The target is the sulfurtransferase complex subunit TusD from Buchnera aphidicola.

Target sequence: MIYTIIVMGSIYGTENAISAFLFSSFLLKIRKNNINNIFFYCDGVLNGNKMFYIAKDEHNLIDSWYYLSKEFSINLNICSSAAYRRGVIDDDMALDLGFLHGNLHSAFKLTGLGTLVKSIFSSDRVVQF

Starting minibinder sequence: NEREKYKKIKKKIKEASKINEKHKEIFDMMIKILERYLKKELDPGGLEFLFDIFEEVIEELVQ

Co-folded model of the target and the binder:
Amino acid sequence: MIYTIIVMGSIYGTENAISAFLFSSFLLKIRKNNINNIFFYCDGVLNGNKMFYIAKDEHNLIDSWYYLSKEFSINLNICSSAAYRRGVIDDDMALDLGFLHGNLHSAFKLTGLGTLVKSIFSSDRVVQF
Amino acid sequence: NEREKYKKIKKKIKEASKINEKHKEIFDMMIKILERYLKKELDPGGLEFLFDIFEEVIEELVQ
Repeated sequence: MIYTIIVMGSIYGTENAISAFLFSSFLLKIRKNNINNIFFYCDGVLNGNKMFYIAKDEHNLIDSWYYLSKEFSINLNICSSAAYRRGVIDDDMALDLGFLHGNLHSAFKLTGLGTLVKSIFSSDRVVQF
Repeated sequence: NEREKYKKIKKKIKEASKINEKHKEIFDMMIKILERYLKKELDPGGLEFLFDIFEEVIEELVQ
């Protein structure tokens, strides 16, 4: 069973992103299903903002995404247009804007909505958070 | 209703495909995804977001 996971909620303000992480972890660790793409869209692009202040007693969801991605070799793709509109930029865009560095966490890759379409096409199930 | 939304989005995809031949493969995939959904061969978790996302894909790729 191959899944595409779509995350539309930020790390703060809703439970959508933590639910997506827990569900993805369950699929990979317990059910042993495959995830071909975890795609971040709308406010979900904020999961890739490395500049969030996370208190030490809070769950660090961005680090959790990173470790899940590394353990299972799962791509964490962020919609570039949605990211730019929400102030999440990579180093290339930062240079174009006159900054030294972007705020995109290194675990995430900016891509287009065409990548999402290809991911859904190759999947048995699509789950949106 | 879903059937009307499906007809509208399918028509938009076909028109977009005629205008922008560069992305024809993506548009063809979108139609096949919708057909798999209607045949219940794709788990229907979140059909309304699928239609909304496809509207935005069309806008992005036609521009």

All structures and binding outcomes here are computed predictions, and none has been measured.

## Variant 1: position 33

Q: Does changing the binder's isoleucine 33 to leucine improve binding?

A: No, predicted binding is worse, so the starting design remains the baseline. Ile33, in helix 2, rests against target Val117, Ile120 and Phe121, whereas leucine misses Val117. Both side chains are hydrophobic, so the position of the branch probably matters.

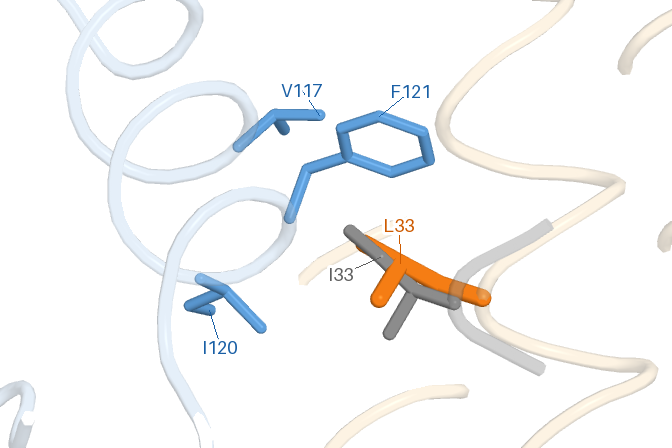
Isoleucine 33 to leucine, with the old side chain gray, the new one orange, and target Val117, Ile120 and Phe121 blue. Dashes in these pictures mark polar contacts in a single prediction; only those that persist from model to model count as bonds in the text.

## Variant 2: position 60

Q: Is complex formation favoured or disfavoured by glutamate 60 to glutamine?

A: Neither; the prediction is about the same, and the baseline stays. This helix 3 residue trades packing against target Leu113 for a hydrogen bond to target Ser81, changes that may offset each other.

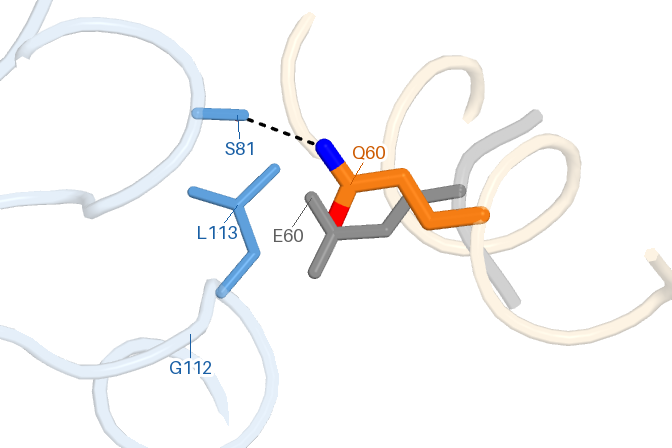
Glutamate 60 to glutamine, with target Ser81, Gly112 and Leu113.

## Variant 3: position 57

Q: If valine 57 to leucine were the only difference from the baseline, would binding remain the same?

A: No, it is predicted to decrease, so valine stays. Val57, in helix 3, meets target Leu113 and Val117. Leucine keeps these and reaches target Gly114, while binder Phe54 and Glu56 also gain packing. The added contacts do not explain the decline, though the larger side chain may fit less comfortably.

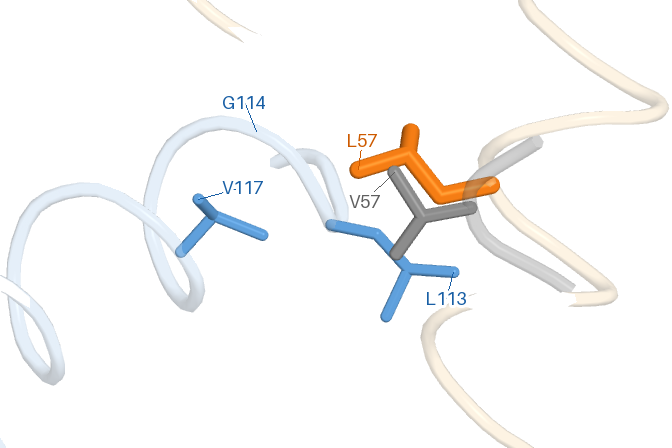
Valine 57 to leucine, with target Leu113, Gly114 and Val117.

## Variant 4: position 32

Q: Is lysine 32 to glutamine harmful or helpful?

A: Helpful, according to the prediction, and it joins the baseline. Either side chain lies against target Phe121 from helix 2, but binder Arg36 now gains a salt bridge to target Asp124. Removing a positive charge one helical turn away may let that arginine settle differently.

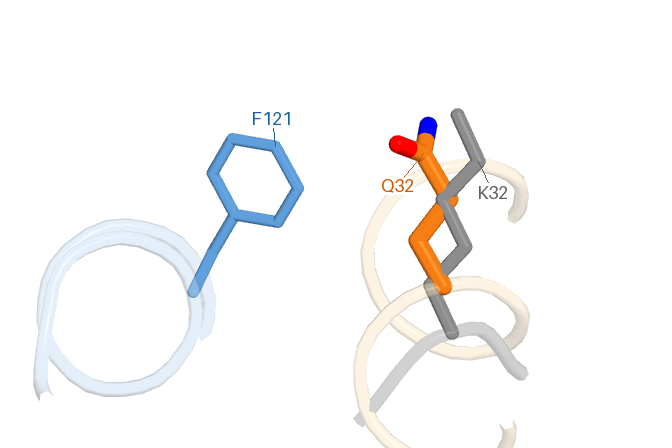
Lysine 32 to glutamine, with target Phe121.

## Variant 5: position 56

Q: Does glutamate 56 to alanine improve binding?

A: No, it is modelled as roughly neutral and is not kept. In this baseline, Glu56 of helix 3 only grazes target Tyr41 and Leu113, as does alanine, suggesting that the long acidic side chain contributes little. Elsewhere, binder Glu60 gains a hydrogen bond to the target's Leu113 backbone, and binder Arg36 loses its salt bridge.

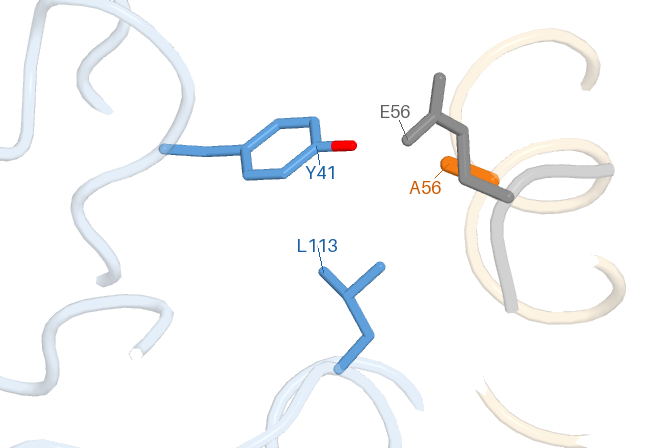
Glutamate 56 to alanine, with target Tyr41 and Leu113.

## Variant 6: positions 29 and 56

Q: Is complex formation favoured or disfavoured by methionine 29 to glutamate together with glutamate 56 to threonine?

A: Disfavoured in the prediction, so neither is kept. Met29, in helix 2, lies against target Lys118 and Phe121. Glutamate retains Phe121 and forms a salt bridge to Lys118, as does binder Glu25, while binder Ile26 loses its packing there. Thr56 still makes little contact. Binder Arg36 also loses its salt bridge, and binder Asp43 its backbone bond to target Val126. The new charge pairs may not repay these losses, but neither substitution can be blamed alone.

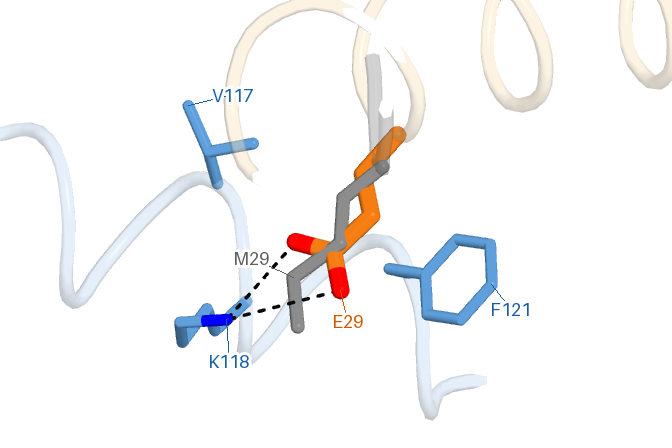
Methionine 29 to glutamate, with target Val117, Lys118 and Phe121.

## Variant 7: positions 36 and 53

Q: If arginine 36 to methionine and isoleucine 53 to tyrosine were the only differences from the baseline, would binding remain the same?

A: No, it is predicted to fall sharply, and both are discarded. Arg36, in helix 2, hydrogen-bonds to the backbone of target Phe121 and Ser123 and pairs with target Asp124. Ile53, in helix 3, sits against target Tyr41 and Leu116. The variant cannot be placed reliably, so its contacts are unknown. Methionine lacks arginine's polar group and tyrosine may crowd its site; either or both could be responsible.

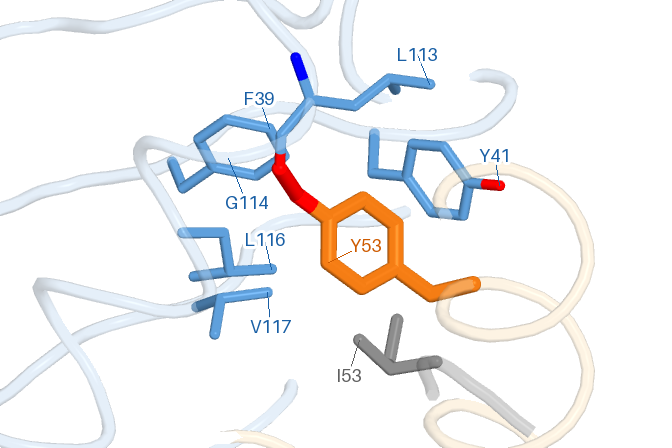
Isoleucine 53 to tyrosine, with target residues including Tyr41, Leu113, Leu116 and Val117.

## Variant 8: position 26

Q: Is isoleucine 26 to glutamate harmful or helpful?

A: Very harmful, the prediction suggests, so isoleucine stays. From helix 2, Ile26 covers target Gly114, Val117 and Lys118. With glutamate, no dependable bound arrangement emerges. Burying a charge against this largely nonpolar patch is probably costly, even with a lysine nearby.

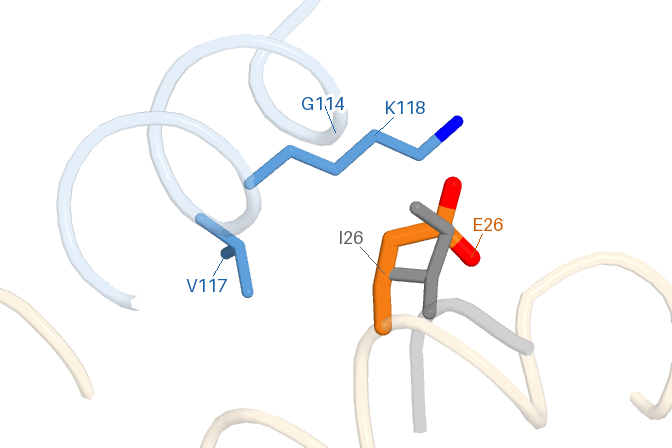
Isoleucine 26 to glutamate, with target Gly114, Val117 and Lys118.

## Variant 9: position 46

Q: Does glycine 46 to asparagine improve binding?

A: Yes, predicted binding improves, and Asn46 joins Gln32 in the baseline. Gly46, in the loop between helices 2 and 3, has no lasting target contact, and asparagine only brushes target Gln128. Binder Gly45 loses its backbone bond to target Val126, and binder Glu60 its packing against target Leu113. These contacts leave the gain unexplained.

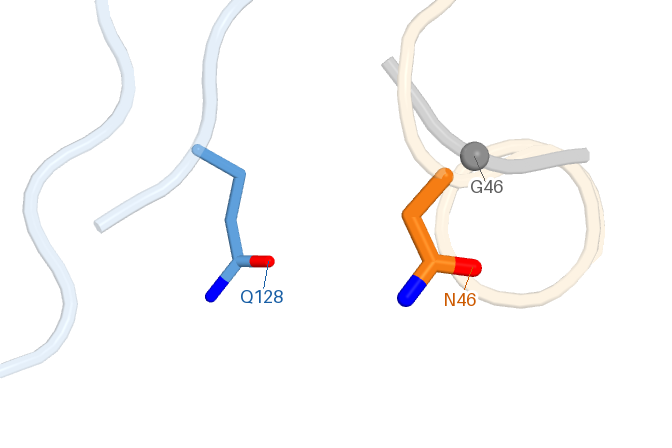
Glycine 46 to asparagine, with target Gln128.

## Variant 10: positions 49 and 56

Q: Is complex formation favoured or disfavoured by phenylalanine 49 to threonine together with glutamate 56 to alanine?

A: Strongly favoured in the prediction, and both enter the baseline. Phe49, in helix 3, contacts target Ile6, Met8 and Gln128; threonine gives up Ile6, and position 56 remains marginal. The backbones of binder Pro44 and Asn46 now hydrogen-bond to target Gln128, and binder Gly45 regains its bond to target Val126. A smaller residue at 49 may let the loop settle against the target strand. Ala56 was neutral earlier, which points toward Thr49, although threonine is not tested alone.

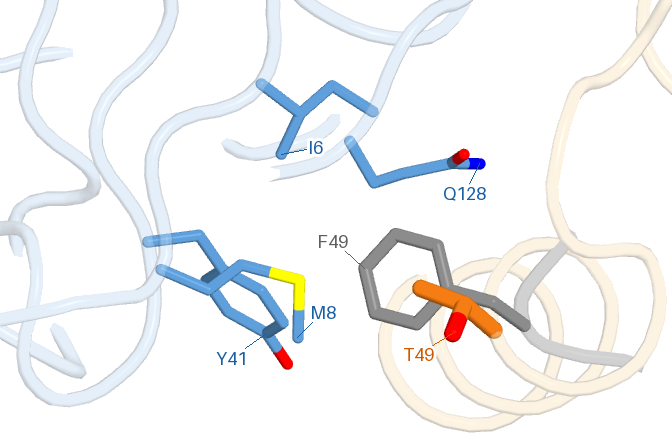
Phenylalanine 49 to threonine, with target Ile6, Met8, Tyr41 and Gln128.

## Variant 11: position 43

Q: If aspartate 43 to valine were the only difference from the baseline, would binding remain the same?

A: No, a large decrease is predicted, so aspartate stays. Valine preserves this loop residue's backbone bonds to target Asp124 and Val126 and its packing against target Arg125, but cannot form the salt bridge with that arginine. The lost charge pair is a likely cause, although other contacts shift too, including loss of binder Pro44's bond to target Gln128.

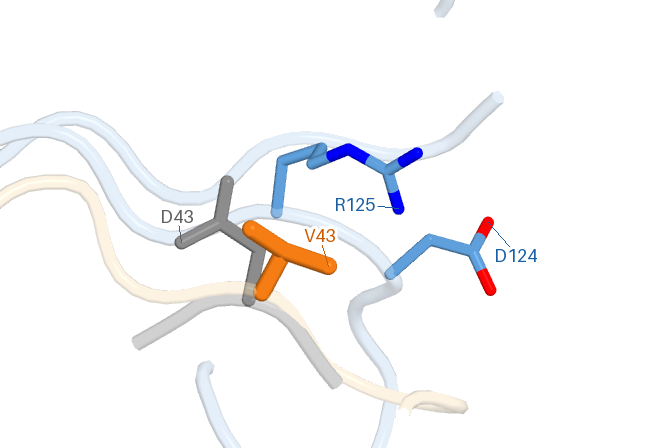
Aspartate 43 to valine, with target Asp124 and Arg125.

## Variant 12: position 57

Q: Is valine 57 to isoleucine harmful or helpful?

A: Harmful, as modelled, and it is not kept. Both residues touch target Leu113 and Val117, but binder Ile53 shifts from target Leu116 to Ile6, and binder Glu60's hydrogen bond moves from target Leu113 to Ser81. Together with the leucine result, this suggests little room for anything larger than valine.

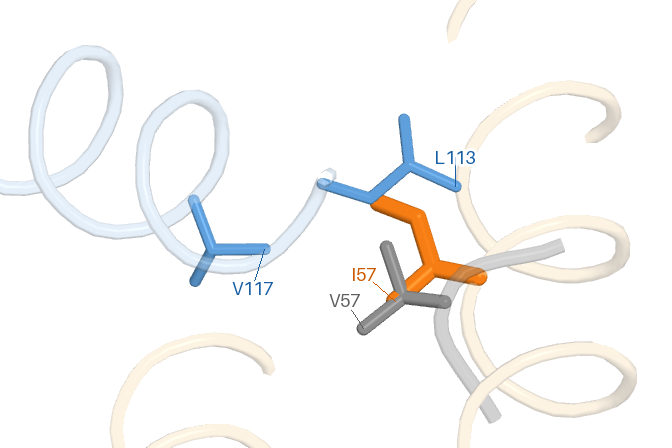
Valine 57 to isoleucine, with target Leu113 and Val117.

## Variant 13: position 45

Q: Does glycine 45 to serine improve binding?

A: No, it makes predicted binding far worse, so glycine stays. Gly45 bonds backbone to backbone with target Val126, whereas serine holds no stable contact. Binder Asp43 also loses its backbone bonds and its packing against target Arg125. New contacts from binder Ile33, Asn46 and Thr49 apparently do not compensate. Glycine probably permits a loop shape that serine resists.

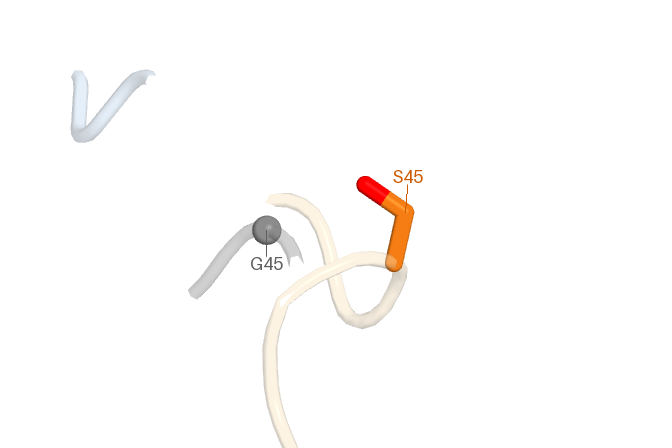
Glycine 45 to serine, with the old binder laid onto the new pose and no target residue close enough to draw.

## Variant 14: position 42

Q: Is complex formation favoured or disfavoured by leucine 42 to isoleucine?

A: Neither; computed binding is about the same, and leucine stays. Leu42, in the loop, leans on target Asp124. Isoleucine also reaches target Ile120 and Ser123, but the broader contact brings no evident benefit.

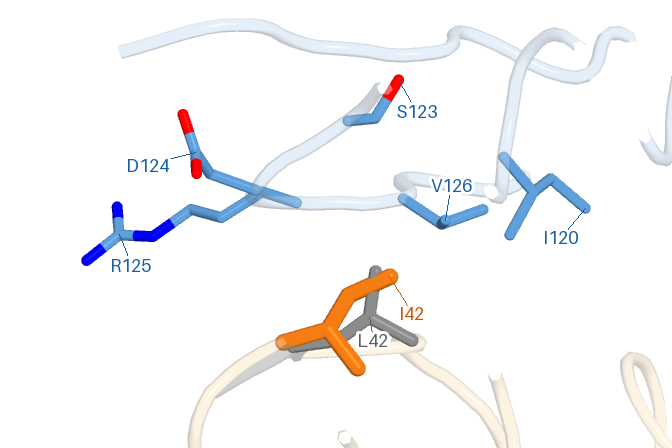
Leucine 42 to isoleucine, with target Ile120 and Ser123 through Val126.

## Variant 15: position 6

Q: If tyrosine 6 to alanine were the only difference from the baseline, would binding remain the same?

A: No, it is expected to decrease, so tyrosine stays. Neither residue steadily touches the target from helix 1, yet binder Val57 loses contact with target Val117, and binder Glu60 with target Leu113. The tyrosine may support the fold that positions helix 3.

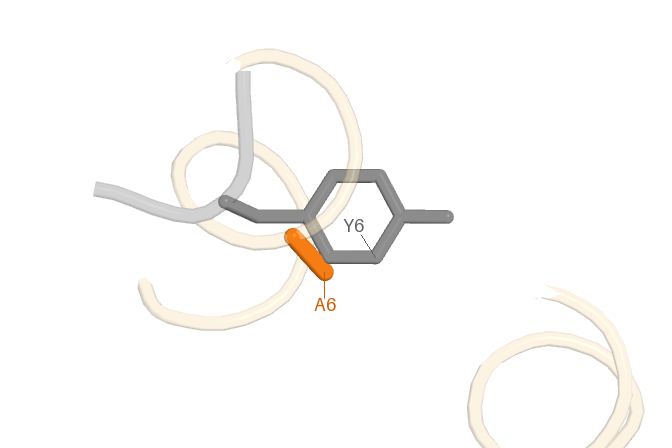
Tyrosine 6 to alanine, with no target residue close enough to draw.

## Variant 16: positions 42 and 49

Q: Is leucine 42 to isoleucine, combined with threonine 49 to glycine, harmful or helpful?

A: Harmful, by prediction, so the baseline stands. Ile42 makes the same contacts as in its neutral solo test, which implicates Gly49. Glycine gives up threonine's packing against target Met8 and only skims target Gln128, while binder Pro44 loses its bond to that glutamine. Glycine may also loosen helix 3, so position 49 seems to need a small side chain rather than none.

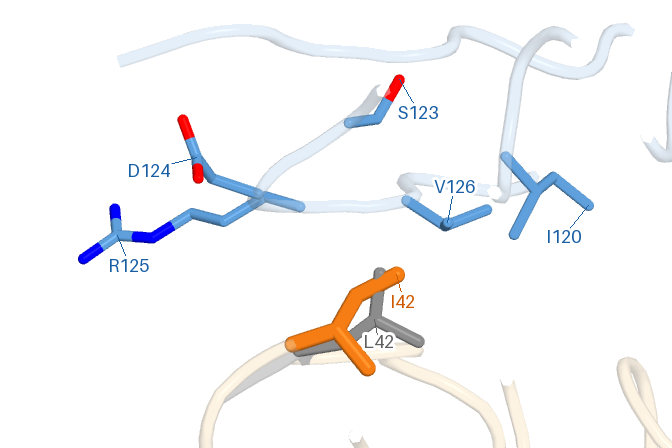
Leucine 42 to isoleucine in the paired variant, with target Ile120 and Ser123 through Val126.

## The overall best design

The best design is variant 10, predicted to bind far better than the start. It carries lysine 32 to glutamine, glycine 46 to asparagine, phenylalanine 49 to threonine and glutamate 56 to alanine.

Final sequence: NEREKYKKIKKKIKEASKINEKHKEIFDMMIQILERYLKKELDPGNLETLFDIFEAVIEELVQ

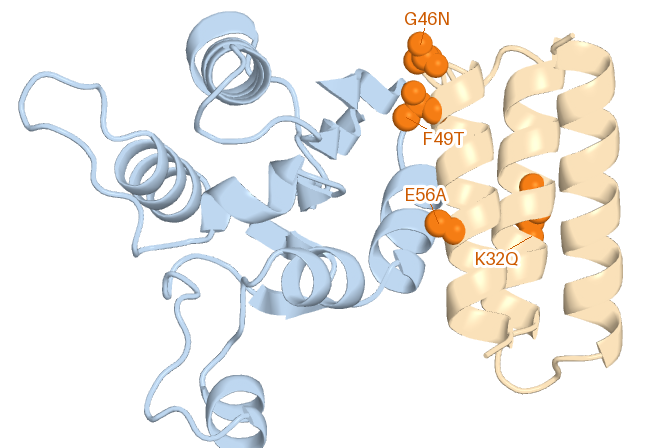
The whole final complex, with the target pale blue, the binder pale orange and side chains that differ from the start as orange spheres.

The predictions favour a binder that covers the target helix from Leu113 to Phe121 with hydrophobic side chains, here Ile26, Met29, Met30, Ile33, Ile53 and Val57. Shape matters: isoleucine is preferred to leucine at 33, and valine to either at 57. At the edge of this patch, the favoured binder has neutral Gln32, with Arg36 bonding to the target backbone.

They also favour a binder loop that hydrogen-bonds along target Asp124 to Gln128, with an acidic residue at 43 facing target Arg125, glycine at 45, asparagine at 46 and, apparently, a small side chain such as threonine nearby at 49. Binder positions 42, 56 and 60 tolerate the single substitutions tried. The predictions argue against glutamate at 26, losing the charge at 43, adding a side chain at 45, removing the one at 49, and trimming Tyr6. They likewise disfavour the binder pairs Glu29 with Thr56 and Met36 with Tyr53.